Biochemist: Which surface of the target does this nanobody cover? The target is an (S)-ureidoglycine aminohydrolase cupin domain-containing protein from Hyphomicrobiales.

Its sequence is: MTGIVRIDTSPLDRVADPIDPAKVLAGAPVTGTRPATEDDARGFYTGVWESAPGTWSVDYAEDELCVILVGRLRLTSEAGHAEEFSAGQSFVIPRGFRGTWETIEPVRKIYAILTA

The starting nanobody is: QVQLQESGGGLVQPGGSLRLSCAASGLTRLNRVEGWFRQAPGKEREFVAMISWSGIKTDYADSVKGRFTISRDNGKNTVYLQMDSLKPEDTAVYYCAAGRFYFQSGRLQYGYDSWGQGTQVTVSS

A model of the two together, with the target as the first chain:
Amino acid sequence: MTGIVRIDTSPLDRVADPIDPAKVLAGAPVTGTRPATEDDARGFYTGVWESAPGTWSVDYAEDELCVILVGRLRLTSEAGHAEEFSAGQSFVIPRGFRGTWETIEPVRKIYAILTA
Amino acid sequence: QVQLQESGGGLVQPGGSLRLSCAASGLTRLNRVEGWFRQAPGKEREFVAMISWSGIKTDYADSVKGRFTISRDNGKNTVYLQMDSLKPEDTAVYYCAAGRFYFQSGRLQYGYDSWGQGTQVTVSS
Repeated sequence: MTGIVRIDTSPLDRVADPIDPAKVLAGAPVTGTRPATEDDARGFYTGVWESAPGTWSVDYAEDELCVILVGRLRLTSEAGHAEEFSAGQSFVIPRGFRGTWETIEPVRKIYAILTA
Repeated sequence: QVQLQESGGGLVQPGGSLRLSCAASGLTRLNRVEGWFRQAPGKEREFVAMISWSGIKTDYADSVKGRFTISRDNGKNTVYLQMDSLKPEDTAVYYCAAGRFYFQSGRLQYGYDSWGQGTQVTVSS
């Protein structure tokens, strides 16, 4: 490792990237991202992400660690099992997870994604 | 400012080979992906192949799998498309593109925001 990478957890300047309209189930969710680590060779990505309220379908091909800094969200599986998370909570979304993400109150999270 | 320049197009007989090159300037290292697209007369531009900065992540359109190979030389800031077993259906203007990848909805996605001028590939007897 050639250097330590700080993760800047301050609020994003822009939260304006739309979710694919074909996947949106409710609201008009927009997101934003501040990357920190982007290691394509190792398949390791970290940063900060924000989301406005809304609901959209997800289909995870990668593993993701989520550390919630602000807000509230609900993840619901295809089988209908739902879990809510809020500030101070952390979870892993494993590859193969299919279901929905709902941002209930505007979310800011640290993410770590493993694609390898 | 990103600038992309294709070369290596031309006329070739069916079954022949060509190697396209895309020289790039002004690209950053982070999130970088390059790809090739093509557009035949009267058709929409379609995806052909992509490669990540590391060269580890590649993808191909089904119509070219097994015949085309994308590669890169980061020392020369150049991406290559080796096209083998060419068919008349491969006739098109080929465009080099550059962009980045991002995550959305649990999947790695690619978006291209810079384009070359195109190089003509013609496959005919």

Structural biologist: A largely acidic stretch of strands and loops. CDR1 meets target Glu38, CDR2 meets target Asp40, and CDR3 reaches target Ile19, Tyr45, Asp59 and Glu62. Numbering is sequential along each chain, not by an antibody scheme. All structures and outcomes here are computed rather than measured.

Biochemist: The starting design is our template. Its Gln104 contacts target Pro18 and Ile19, its Arg107 salt-bridges target Asp59, and its Arg29 has no steady partner. Should R29Y with Q104N and R107G be avoided?

Structural biologist: Yes, predicted binding drops sharply. The mutant has no reliable placement on the target, so contacts cannot show which mutation is responsible.

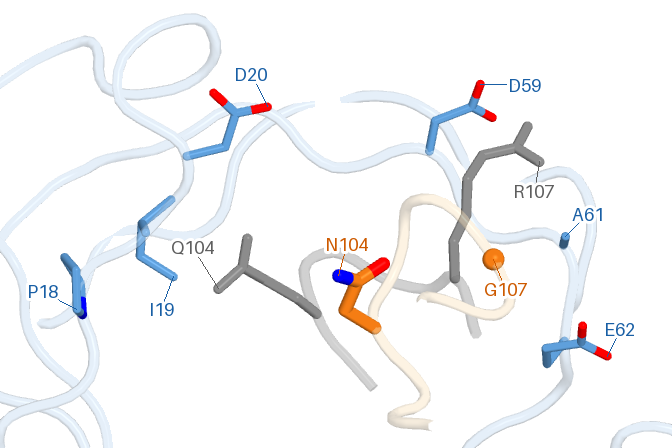
Q104N and R107G are overlaid on the template's pose near target Pro18, Ile19 and Asp59, with old side chains gray, new ones orange and target residues blue. In every panel, a dashed line is a polar contact in that particular model; only those that persist from model to model count as bonds in the text.

Biochemist: S54D, R100V and R107D replace a serine hydrogen-bonded to target Asp40, an arginine grazing target Pro35, and the arginine paired with target Asp59. Is this mutant predicted to bind more strongly?

Structural biologist: No, it appears far weaker, with no dependable pose. The new aspartates may repel the acidic surface, though neither is tested alone.

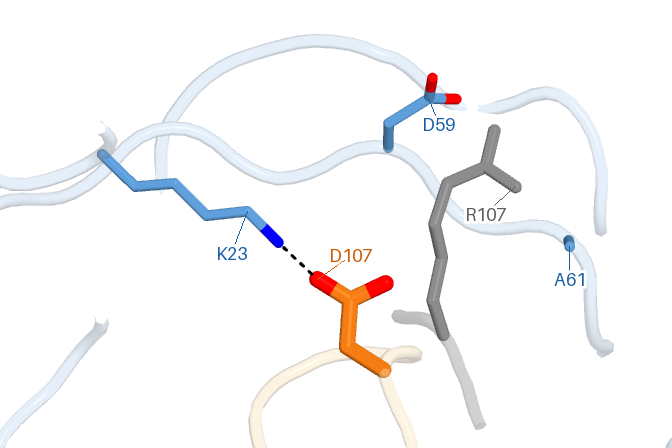
R107D is shown with target Lys23, Asp59 and Ala61.

Biochemist: Binder Leu30 brushes target Glu38, to which binder Asn31 hydrogen-bonds. How does L30V with N31Y and S54D stack up against the template?

Structural biologist: Far behind it in predicted binding. Its contacts are uncertain, but it may disrupt hydrogen bonding to target Glu38 and Asp40.

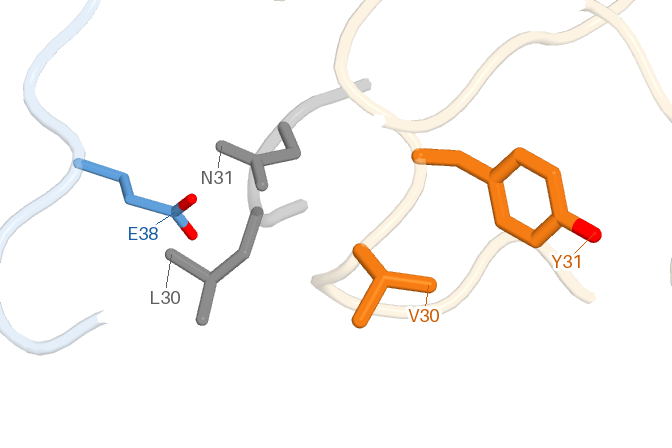
L30V and N31Y are overlaid on the template's pose beside target Glu38.

Biochemist: R107G alone removes the side chain that bonds to target Asp59 and rests against target Ala61. Summarise the consequence.

Structural biologist: Greatly reduced predicted binding, and no convincing placement. In this template, the loop seems to rely on that arginine.

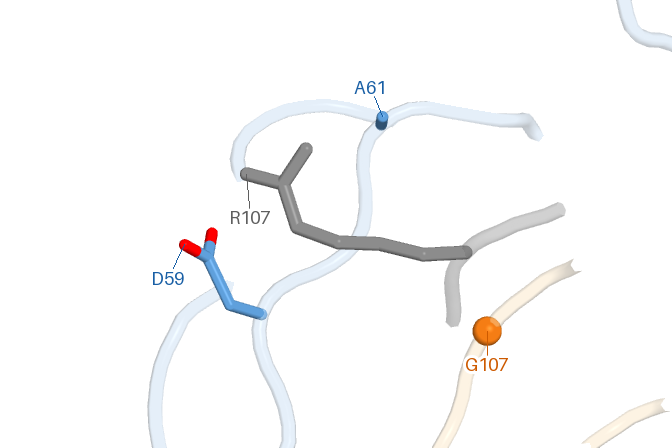
R107G is overlaid on the template's pose near target Asp59 and Ala61.

Biochemist: Take S52L, F103M and R107I. Besides the arginine, these change a serine hydrogen-bonded to target Asp40 and a ring lying against target Glu62 and Ile113. Is the mutant worth synthesizing for tighter binding?

Structural biologist: No, it is expected to bind much worse. Its pose is unresolved, and losing the arginine could by itself explain the result.

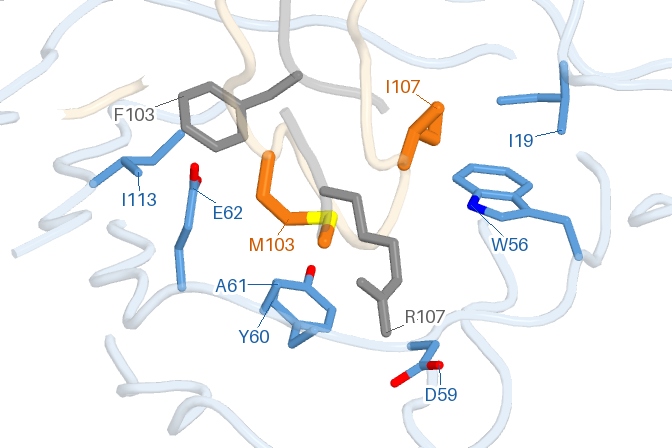
F103M and R107I appear with target Asp59, Glu62 and Ile113.

Biochemist: N31L, S54N and Q104F alter residues that hydrogen-bond to target Glu38, Asp40 and the Pro18 backbone, respectively. Before I order them, do they hurt binding?

Structural biologist: Yes, modelled binding suffers badly, and no clear pose emerges. Leucine and phenylalanine side chains cannot hydrogen-bond, which may contribute.

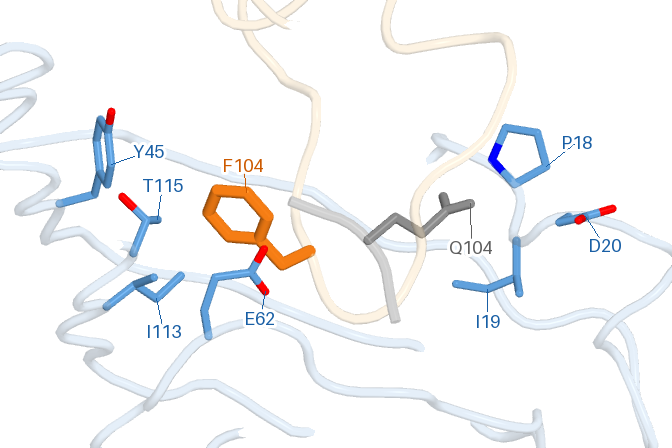
Q104F is shown with target Pro18, Ile19 and Tyr45.

Biochemist: Should I avoid E34M with R100Y and L108R? Binder Glu34 and Leu108 make no lasting contact, and binder Arg100 only skims target Pro35.

Structural biologist: No, they boost predicted binding, and this mutant becomes the template. Its Tyr100 hydrogen-bonds to target Asp17, while its Arg108 salt-bridges target Asp40 and hydrogen-bonds to target Tyr45. Its Met34 finds no partner. Binder Ser54 and Ile56 settle against target Asp40 as binder Phe101 leaves it. The new polar contacts plausibly help, but no mutation is isolated.

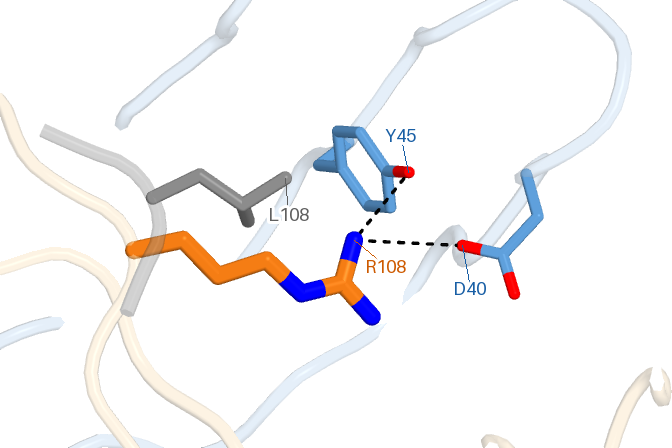
L108R is shown with target Asp40 and Tyr45.

Biochemist: Binder Phe103 now nestles among target Tyr45, Glu62, Ile113 and Thr115. Binder Gln104 hydrogen-bonds to target Thr31, and binder Gly106 pairs backbones with target Ala61. Is the F103Q, Q104D and G106S mutant predicted to bind more strongly?

Structural biologist: No, it appears much weaker and cannot be placed reliably. Lost aromatic packing, added negative charge or a less pliable backbone could each be responsible.

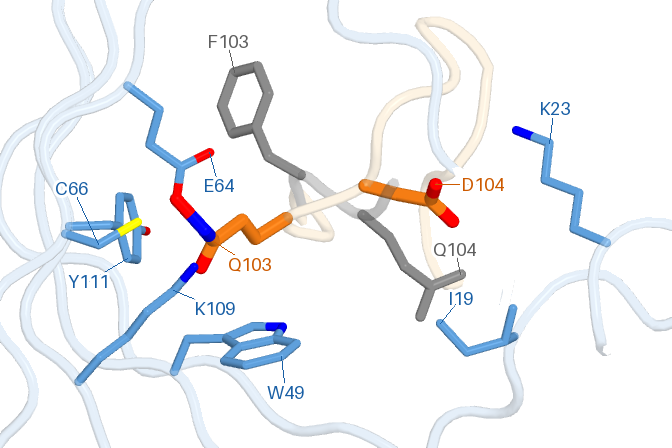
F103Q and Q104D appear with target Ile19, Lys23 and Trp49.

Biochemist: Binder Lys57 grazes target Asp40 and Tyr45, binder Ser105 contacts target Trp56, Val58 and Asp59, and binder Gly111 has no steady partner. How does K57I with S105G and G111A compare with the template?

Structural biologist: Ahead of it in predicted binding, so all three carry forward. Binder Ile57 leans on target Asp40, while binder Ala111 gains no contact. Binder Gly105 gives up target Trp56 and Val58 but keeps the backbone hydrogen bond to target Asp59. These contacts do not clearly explain the gain.

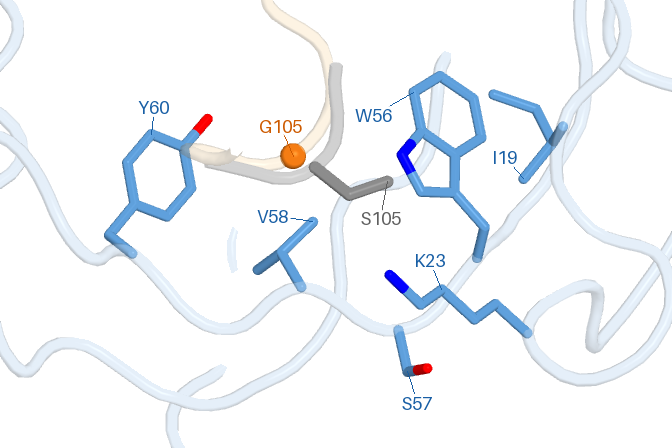
S105G is shown with target Trp56, Ser57 and Val58.

Biochemist: G106E replaces the glycine whose backbone bonds to target Ala61. Sum up the effect on binding.

Structural biologist: Strongly reduced, by prediction. Binder Glu106 gains a salt bridge to target Lys23, but its backbone bond disappears, as does the hydrogen bond from binder Arg107 to the backbone of target Asp59. A larger, acidic residue may distort the loop at a cost the salt bridge cannot repay.

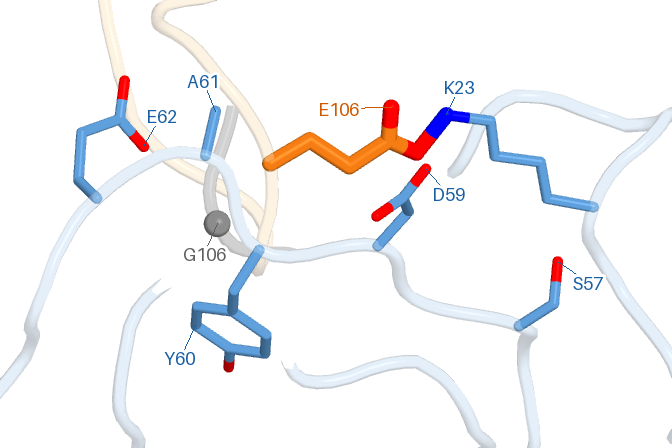
G106E is shown with target Lys23, Asp59 and Ala61.

Biochemist: Binder Arg32 salt-bridges target Glu38, binder Tyr102 lies against target Asp17 and Thr33, and binder Arg108 hydrogen-bonds to target Tyr45. Is R32K with Y102N and R108Y worth making for tighter binding?

Structural biologist: No, it is predicted to bind far worse, with no trustworthy pose. Losing the ring at binder position 102 or the charge at 108 might be why.

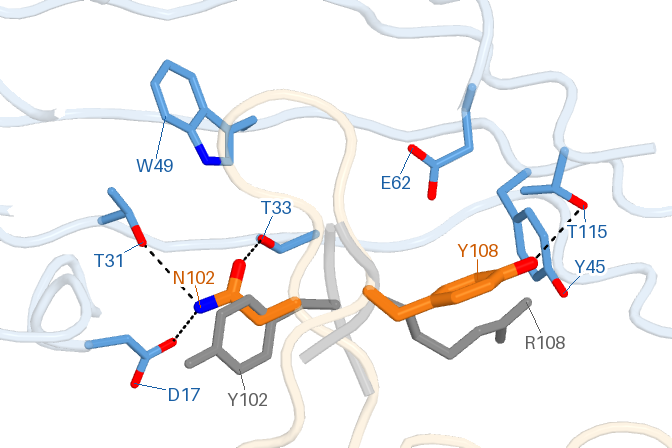
Y102N and R108Y appear with target Asp17, Thr33 and Tyr45.

Biochemist: F103L, G106A and R107E change the ring against target Tyr45 and Ile113, the glycine bonded to target Ala61, and the arginine on target Asp59. Before they go on the order sheet, do they hurt?

Structural biologist: Yes, predicted binding suffers severely. The new contacts are unknown, though glutamate near target Asp59 invites repulsion, and leucine may fill the ring's space poorly.

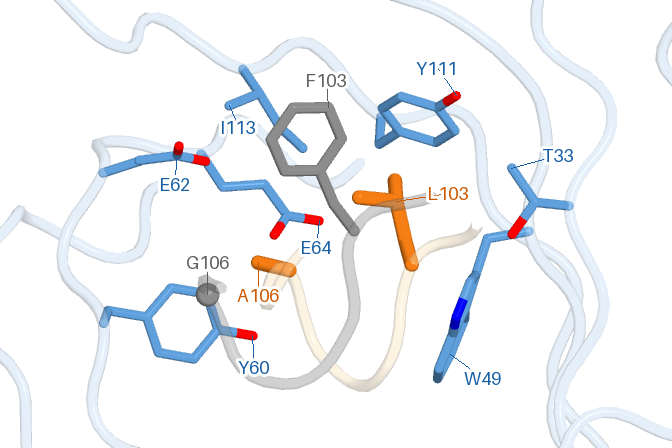
F103L and G106A appear with target Trp49, Glu62 and Ile113.

Biochemist: Binder Arg107 still holds target Asp59 and touches target Ala61. Should R107G be avoided on the current template?

Structural biologist: No, here it improves predicted binding and joins the template. The backbone of binder Gly107 hydrogen-bonds to target Glu62. Binder Phe103 gains a backbone bond to target Trp49, and binder Gln104 bonds to the backbone of target Asp17 and Pro18. Meanwhile, binder Phe103 leaves target Glu62, and binder Gly106 releases target Ala61.

The same mutation is very damaging in the starting design, so its effect depends on the mutations adopted since. Perhaps they anchor CDR3 well enough for it to settle differently without the arginine.

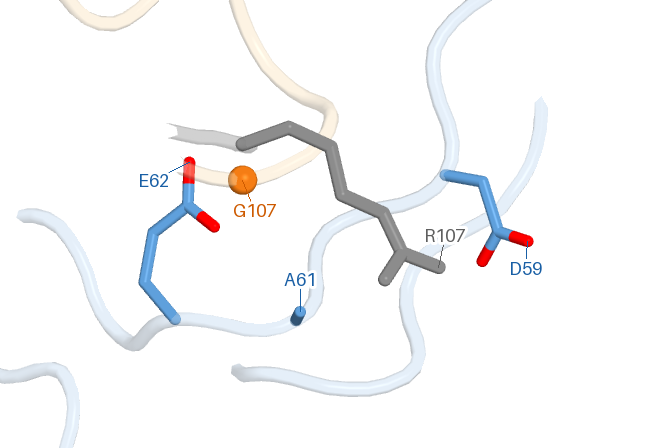
R107G is shown with target Asp59, Ala61 and Glu62.

Biochemist: G107Y puts a ring on that residue, whose backbone bonds to target Glu62. Is it predicted to bind more strongly?

Structural biologist: No, it appears weaker. Binder Tyr107 merely brushes target Lys23, Asp59 and Glu62, and the loop loses hydrogen bonds to target Pro18, Trp49, Trp56 and Glu62. The bulk probably prevents the fit that glycine allows.

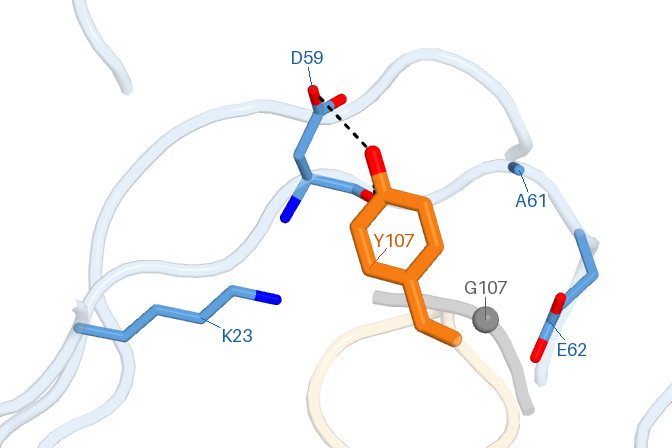
G107Y is shown with target Lys23, Asp59 and Glu62.

Biochemist: Binder Arg29 still lacks a steady partner, binder Ser54 hydrogen-bonds to target Asp40, and binder Gly105 pairs backbones with target Asp59. Where does R29S with S54D and G105N stand against the template?

Structural biologist: Far behind it in the predictions, with no credible pose. Repulsion from target Asp40 would fit every mutant containing S54D, but that mutation never appears alone.

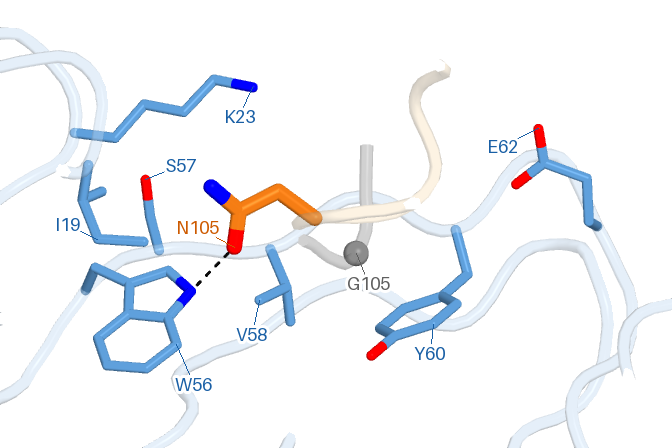
G105N is shown with target Trp56, Val58 and Tyr60.

Biochemist: Which design is best overall?

Structural biologist: The template carrying E34M, K57I, R100Y, S105G, R107G, L108R and G111A. Its predicted binding is far better than the starting design's, with moderate confidence in the modelled interface.

Its sequence is: QVQLQESGGGLVQPGGSLRLSCAASGLTRLNRVMGWFRQAPGKEREFVAMISWSGIITDYADSVKGRFTISRDNGKNTVYLQMDSLKPEDTAVYYCAAGYFYFQGGGRQYAYDSWGQGTQVTVSS

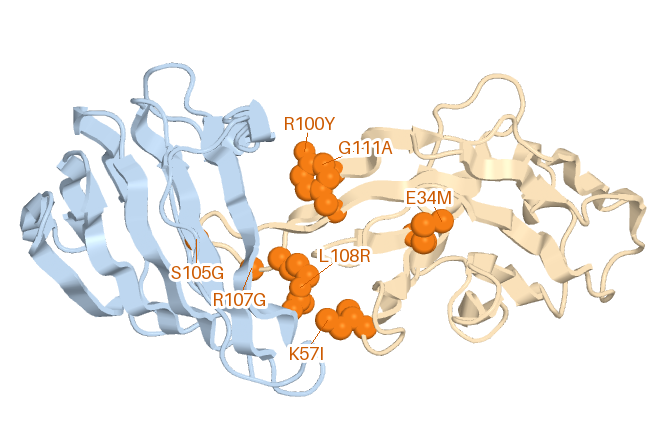
The final complex shows the target in pale blue and the binder in pale orange, with side chains that differ from the start as orange spheres.

Biochemist: So what does this target want from a binder?

Structural biologist: The predictions favor small polar residues facing its acids: binder Asn31 at target Glu38, and binder Ser52 and Ser54 at target Asp40, with binder Ile56 and Ile57 packed alongside. They favor aromatic rings in CDR3, with Tyr100 and Tyr102 on target Asp17, Phe101 on target Tyr45, and Phe103 on target Tyr45 and Ile113. Binder Gln104 and Arg108 supply long hydrogen-bonding side chains, while glycines at binder positions 105 to 107 seem to let the backbone approach target Asp59 and Glu62.

They disfavor glutamate at binder position 106, tyrosine at 107, and removing binder Arg107 from the otherwise unchanged starting design. Adding other acidic residues at the interface or stripping the CDR3 rings also looks unfavorable, though that evidence comes only from combined mutations.